# Nanobody mutations against a Saccharibacteria 6-phosphogluconolactonase

The site on this 6-phosphogluconolactonase, from unclassified Candidatus Saccharibacteria, posed a mixed chemical problem: a nanobody had to cover nonpolar side chains on a helix and nearby strands while accommodating the polar groups among them. All structures were modelled, and every statement about binding reflects a computed assessment of the interface rather than a measurement.

Target sequence: MNSLQIFENKQDLANEAAKRAVDILQEATLQYGSATWVLAGGTTPELAYKVIATTYLDSLDWSKVMFVMGDERIAPLTSSDNNWHAAEAALLRHIPDATFLRPKSDQSAEVARDDYIMQLESLPKNASGQPRLDLVWLGVGEDGHTLSLFPGHPDFTQTDRLVIAVHNSPKPPSNRISLTLHALMSAEYCDILAAGEGKADALSQALQPDNLLPIAQAARATSASWLIDTAAASRLT

Starting nanobody: QVQLQESGGGLVQAGGSLRLSCAASGNISSNYPMGWYRQAPGKEREFVAAIFRGDITNYADSVKGRFTISRDNAKNTVYLQMNSLKPEDTAVYYCASISSGYWGQGTQVTVSS

Computed backbone of the complex, before any changes:
């Protein structure tokens, strides 16, 4: 069962997402001695990263937190297209004590994929032997994609690999790596962050029962909580 | 520029023990975990053990309870204590600075029955 919260604006969404993240990570560090957080790219997660950096920087022992990126563009490490670069600028540069599992986005998608699988396999595991993902953040594309799992792309539903290479992405850059639905099934908490009217059509579809958009499938696999603003909710009935 | 150099491999009978060492030359960011991977003939490289900041450790299921990863920061060295060795532990063992991309050349471990 998924929950849905609607916020007046993007800043209120980001404030709650930031608070939830810190609370979830702190609980995991107390329970397990570590916490693994799967980051997202995009302007809504970036706003929430900044809230953490300004309000919650002293709120937990960051040396127990391991950072993973949910998907990454194959591009130079300092490119404006690089999800990790943006997260680093907004948050990670302020917490030098944390552990960073960064994708090698300056390699081919196949090399980056194989390397990231090996990095993820090193993470602390849950009882079933899968990497334990204490918090996952997901964004929503206007076409209903999440991570780099796109509608009509066959590989994301038929693999038990943790990471896939993506070619011919409908949105530039065309080459990416992405965590899979299989990898997300070990998520303890998953928050879907979506703001703005451009998301409204995708959300109206994805929230319908048995919808097959990538974000809808990811939401069911993780029992995700939806955090959206009124603009993104404008086509819900 | 970082070099990782493994040592301590060799031939051992089943049930025996070996201690592998991985000495690093140069600065490795403490934000990257250190670990051991192994590759048996005809198989893909597989994860064995990792050590993170705060001495948080993780092990492959096949080695839990038998292998122990540790490190000595003063010596810039990571260790893998391998006890109760089995023939299926035979492999080349590689030390890695995970995520940073530095790998050692590997050390052979052979467990005879």
């Amino acid at each position: 069962m998924n929950s849905l919260q609607i916020f007046e604006n993007k800043q209120d969404l980001a404030n709650e997402a930031a608070k939830r993240a810190v609370d979830i990570l702190q609980e995991a560090t107390l329970q397990y001695g570590s916490a693994t957080w799967v980051l997202a790219g995009g302007t809504t997660p970036e706003l929430a990263y900044k809230v953490i950096a300004t309000t919650y920087l002293d709120s937990l022992d960051w040396s127990k937190v391991m950072f993973v990126m949910g998907d990454e563009r194959i591009a130079p490490l300092t490119s404006s297209d690089n999800n990790w670069h943006a997260a680093e600028a907004a948050l990670l540069r302020h917490i030098p004590d944390a552990t960073f599992l960064r994708p090698k986005s300056d390699q081919s998608a196949e090399v980056a994929r194989d390397d990231y699988i090996m990095q993820l396999e090193s993470l602390p595991k849950n009882a079933s032997g899968q990497p334990r993902l204490d918090l996952v953040w997901l964004g929503v594309g206007e076409d209903g994609h999440t991570l780099s799992l796109f509608p009509g792309h066959p590989d994301f539903t038929q693999t038990d690999r943790l990471v896939i290479a993506v070619h011919n992405s409908p949105k530039p850059p065309s080459n990416r790596i992405s965590l899979t639905l299989h990898a997300l099934m070990s998520a303890e908490y998953c928050d879907i962050l979506a703001a703005g009217e451009g998301k409204a059509d995708a959300l109206s579809q994805a929230l319908q029962p048995d919808n097959l958009l990538p974000i809808a499938q990811a939401a069911r696999a993780t029992s995700a909580s939806w955090l959206i603003d009124t603009a993104a909710a404008s086509r819900l009935t | 520029q970082v070099q990782l150099q493994e040592s301590g491999g060799g031939l051992v009978q089943a049930g025996g023990s070996l201690r592998l060492s991985c000495a690093a030359s140069g600065n490795i960011s403490s934000n990257y975990p250190m670990g051991w991977y192994r590759q048996a003939p005809g198989k893909e490289r597989e994860f064995v053990a990792a050590i993170f900041r705060g001495d948080i450790t993780n092990y492959a299921d096949s080695v839990k309870g038998r292998f122990t990863i540790s490190r000595d920061n003063a010596k810039n060295t990571v260790y893998l204590q391998m006890n109760s060795l089995k023939p299926e532990d035979t492999a080349v063992y590689y030390c890695a600075s995970i995520s940073s991309g530095y790998w050692g050349q590997g050390t052979q471990v052979t467990v005879s029955s």

Residues are numbered sequentially along each chain, without an antibody numbering scheme. Each step mutated the running best, initially the starting nanobody.

## S99->M

Binder S99, in CDR3, only grazed target F100, L101, R102, K104 and Q119. Predicted affinity following S99->M turned out lower, and serine stayed.

Methionine packed against target T99 and F100, and binder R53 gained a hydrogen bond to the target A98 backbone. However, binder P33, F52 and R53 lost their packing on target T99, P124 and D97, respectively, suggesting that the longer side chain displaced its neighbours.

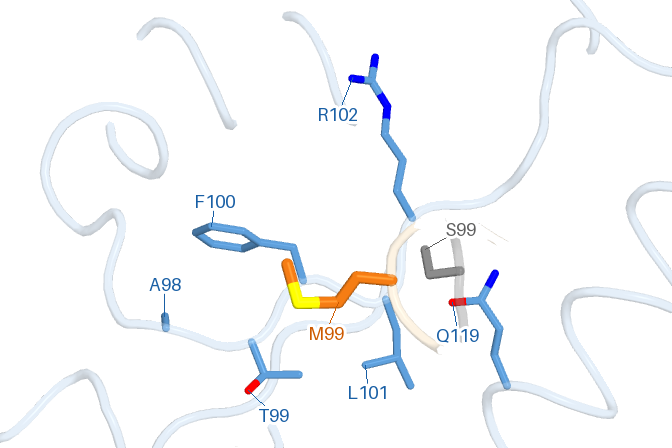
Binder S99->M near target T99, F100 and L101, with the old side chain gray, the new one orange and target residues blue. The close-ups each come from a single predicted structure, whose polar contacts are dashed; the text goes by what most predictions agree on, which may be fewer bonds.

## S99->T

S99->T added just a methyl group to the same loosely engaged serine. Of the running best and this variant, the better predicted binder was the variant, which was carried forward.

Threonine packed on target L101, and its backbone hydrogen-bonded to target K104. Binder I98 gained packing on target S122, although binder F52 lost target P124. A small branched residue probably filled the space without crowding it.

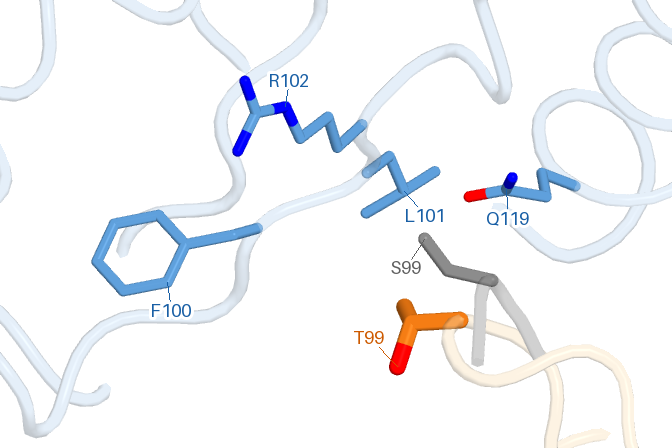
Binder S99->T beside target F100, L101, R102 and Q119.

## T99->V

T99->V exchanged hydroxyl for methyl in the binder residue that touched target L101 and K104. Given this mutation, the model expected diminished binding, so threonine was retained.

The backbone hydrogen bond to K104 survived, but packing on L101 disappeared, as did that of binder A50 on target S122. Since valine and threonine have similar shapes, the hydroxyl may have helped seat the loop.

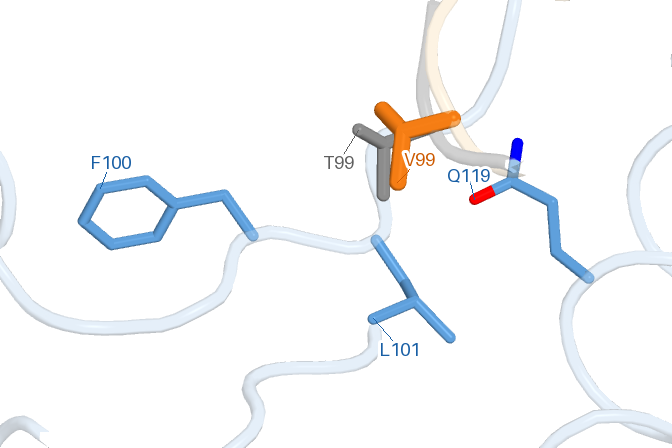
Binder T99->V beside target F100, L101 and Q119.

## G101->F

Binder G101, in CDR3, made only marginal contact with target K104. Computed affinity after G101->F came out lower, and glycine was kept.

The ring packed on target K104, Q107, V111 and D115, so added contact did not ensure improvement. Covering mostly polar residues, or giving up glycine's backbone freedom, may have outweighed the gain.

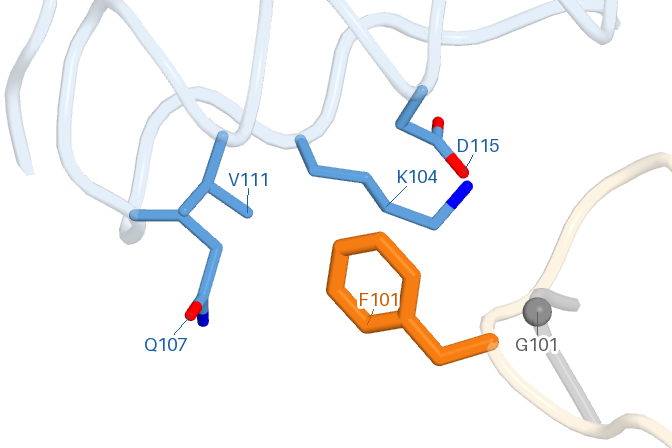
Binder G101->F with target K104, Q107, V111 and D115.

## T99->F

T99->F put an aromatic ring where binder threonine lay against target L101 and bonded through its backbone to K104. Between the two designs, the running best was by far the better predicted binder and remained in place.

The variant could not be positioned reliably on the target. As with methionine, excess bulk was a plausible cause.

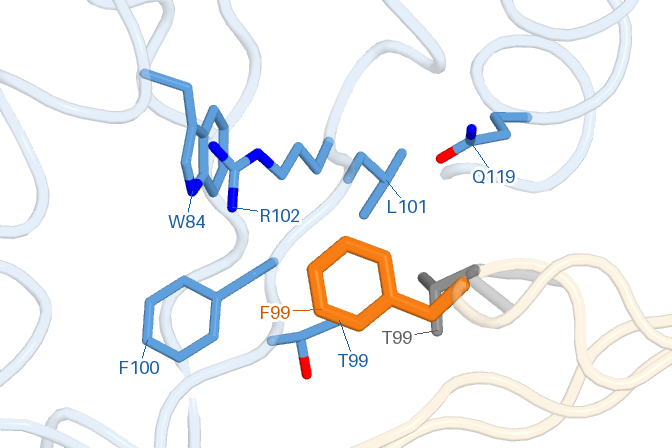
Binder T99->F near target W84, F100, L101 and R102.

## I98->Q

Binder I98, in CDR3, rested on Q119 and S122 of the target helix. With I98->Q, expected binding was greatly diminished, and the mutation was dropped.

No dependable binding arrangement emerged. Although both target residues are polar, they apparently suited isoleucine's compact hydrocarbon better than a flexible amide.

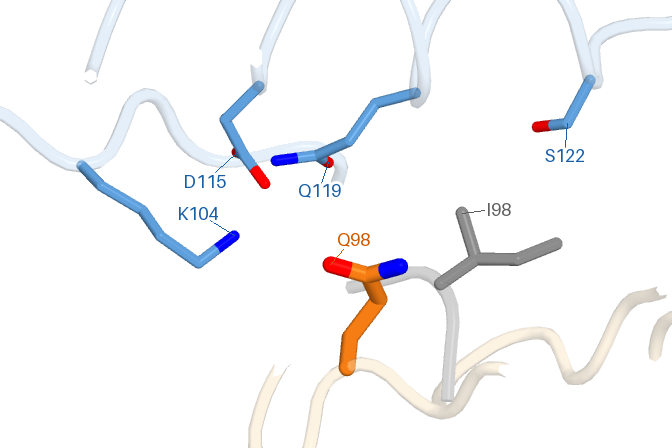
Binder I98->Q, with the variant overlaid on the earlier design's pose, near target K104, D115, Q119 and S122.

## F52->Y

Binder F52, in CDR2, packed against target M66, T99 and S122. Predicted affinity following F52->Y was essentially unchanged, and the running best kept phenylalanine.

Tyrosine preserved those contacts, added packing on target L123, and hydrogen-bonded to both the side chain and backbone of target S122. The new bonds may merely have repaid the cost of removing water from the hydroxyl.

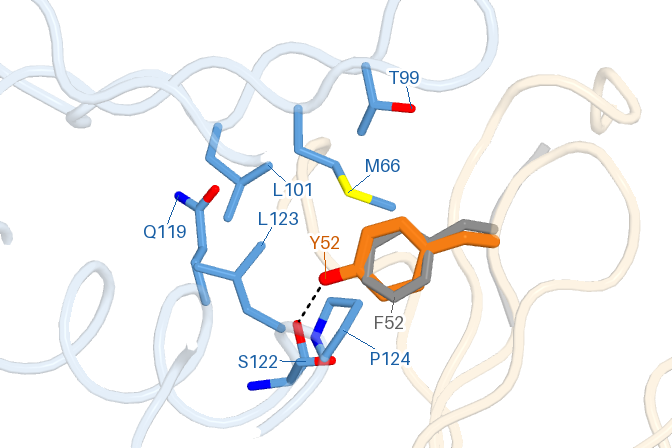
Binder F52->Y among target M66, T99, S122 and L123.

## N58->L

Binder N58, in CDR2, hydrogen-bonded to the backbone of target S122 and L123 and packed on L123 and P124. Of the running best and the N58->L variant, the model strongly preferred the running best, so asparagine stayed.

The variant's placement was uncertain. Leucine is similar in size but cannot form side-chain hydrogen bonds, which probably left the target backbone without a partner.

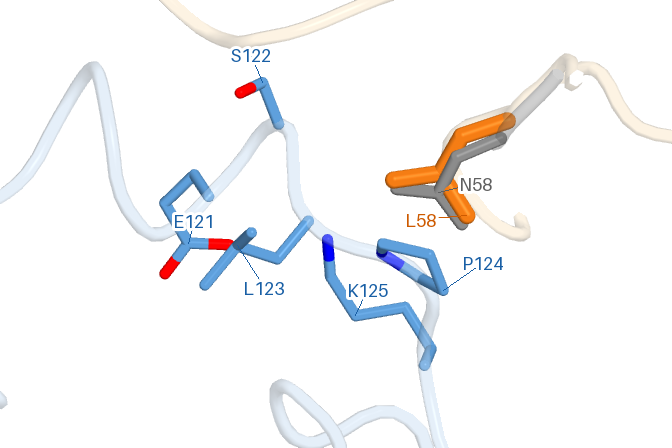
Binder N58->L beside target S122, L123 and P124.

## S100->D

Binder S100, in CDR3, only brushed target K104. Given S100->D, the model expected improved binding, and the variant became the running best.

Aspartate was likewise barely in contact with K104. Longer-range attraction to the lysine's positive charge may have helped, but the contacts did not establish this.

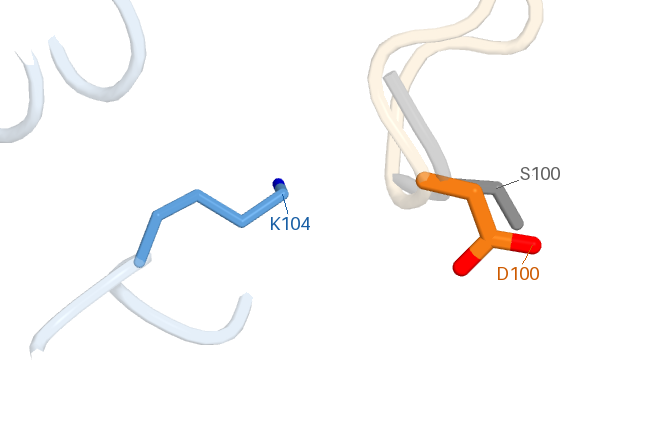
Binder S100->D near target K104.

## I98->L

I98->L moved the branch point of the binder side chain lying on target Q119 and S122. Modelled affinity turned out much lower, and isoleucine was retained.

Leucine kept S122 but lost Q119, while binder I56 gained packing on target K64. Hydrophobicity alone was evidently insufficient, and the fit seemed to depend on isoleucine's shape.

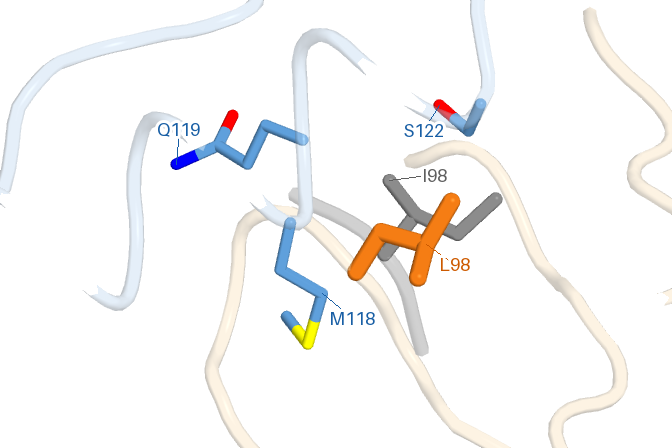
Binder I98->L against target M118, Q119 and S122.

## T99->L

T99->L enlarged the binder residue contacting target L101 and K104. The better predicted binder of the pair was the running best, which kept threonine.

Leucine maintained both contacts and reached target F100, but binder R53 lost a salt bridge with target D97. Again, a larger residue here appeared to disturb contacts elsewhere.

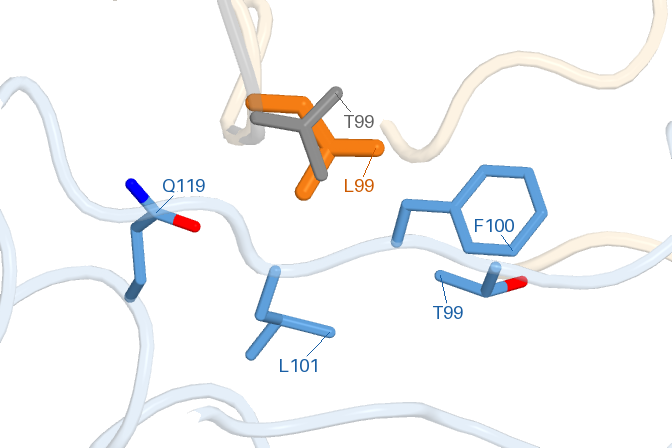
Binder T99->L beside target T99, F100, L101 and Q119.

## Y32->T

Binder Y32, in CDR1, had no persistent contact with the target. With Y32->T, expected binding improved, and the mutation was carried forward.

Threonine made no lasting contact either, so the contacts left the gain unexplained. An indirect effect on neighbouring binder P33, which touched target T99, was possible.

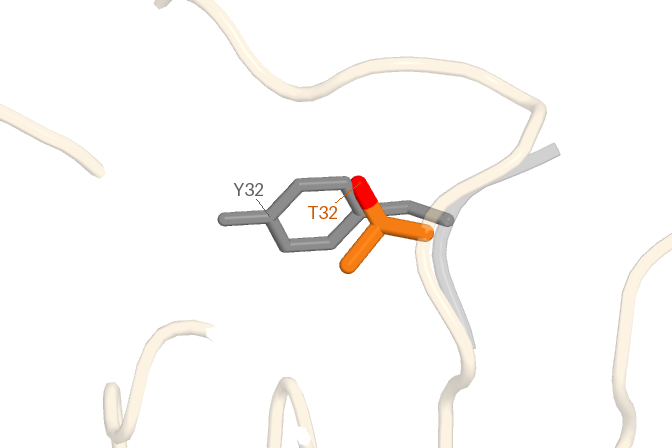
Binder Y32->T, with no target residue close enough to be drawn.

## I98->L with T32 present

I98->L was made again, now in the design carrying binder T32, where isoleucine still touched target Q119 and S122. Predicted affinity came out far lower, and isoleucine stayed.

Leucine once more packed only on S122, reinforcing the inference that branching geometry mattered.

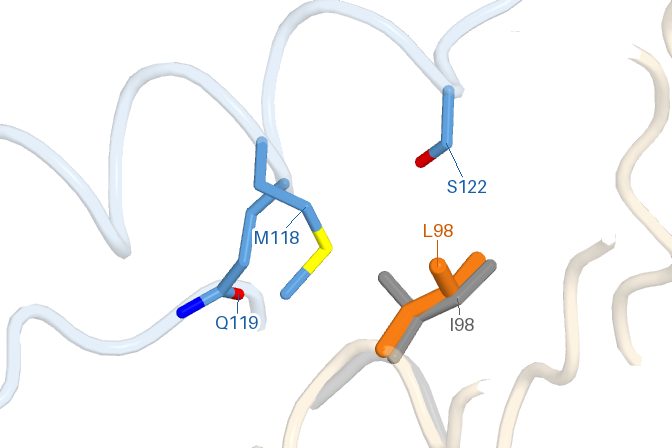
Binder I98->L in the T32 design, beside target M118, Q119 and S122.

## I98->R

I98->R placed a long, charged side chain at the binder position facing target Q119 and S122. Compared with this variant, the running best was much the stronger predicted binder and was kept.

The model found no convincing placement for the variant. Like glutamine and leucine, arginine presumably failed to reproduce isoleucine's close fit on the helix.

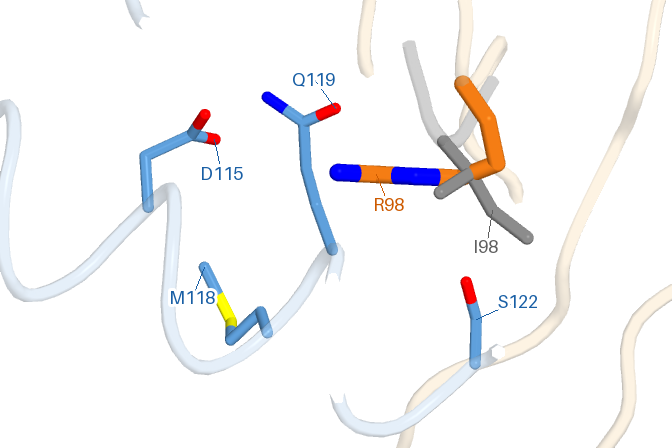
Binder I98->R near target D115, M118, Q119 and S122.

## The resulting design and the target's preferences

The best design overall combined Y32->T, S99->T and S100->D. Its interface was modelled with confidence, and its predicted binding was far better than that of the starting nanobody.

Final nanobody: QVQLQESGGGLVQAGGSLRLSCAASGNISSNTPMGWYRQAPGKEREFVAAIFRGDITNYADSVKGRFTISRDNAKNTVYLQMNSLKPEDTAVYYCASITDGYWGQGTQVTVSS

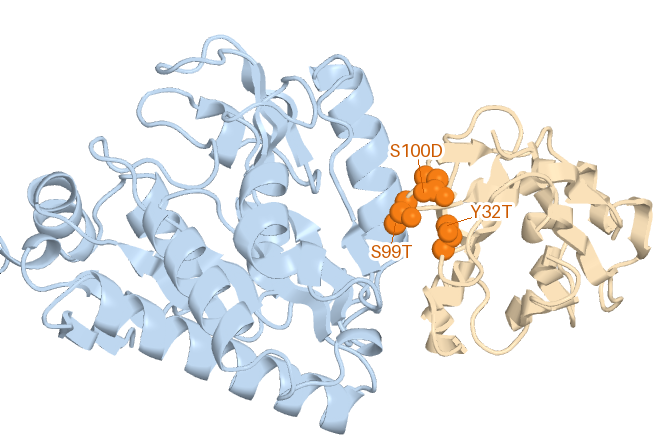
The whole final complex, with the target pale blue, the binder pale orange and side chains that differ from the start shown as orange spheres.

Several contacts in this design came from positions that were never mutated, so their preferences remained untested. In the binder framework, Y37 and W103 packed on target M118, Y37 also hydrogen-bonded to its backbone, and F47 covered target E121 and S122. In the binder loops, P33 touched target T99, R53 engaged target S63 and D97, and I56 lay on target S34 and M66.

Among the binder positions tested, the predictions favored isoleucine at 98 against target Q119 and S122, hydrogen-bonding asparagine at 58 against the target S122 and L123 backbone, and small, hydroxyl-bearing threonine at 99 against target L101. Either phenylalanine or tyrosine served at 52, over target M66 and T99. For less certain reasons, they also favored aspartate at 100 and threonine at 32. They disfavored leucine at 58, valine or bulky residues at 99, phenylalanine in place of glycine at 101, and every replacement tried at 98.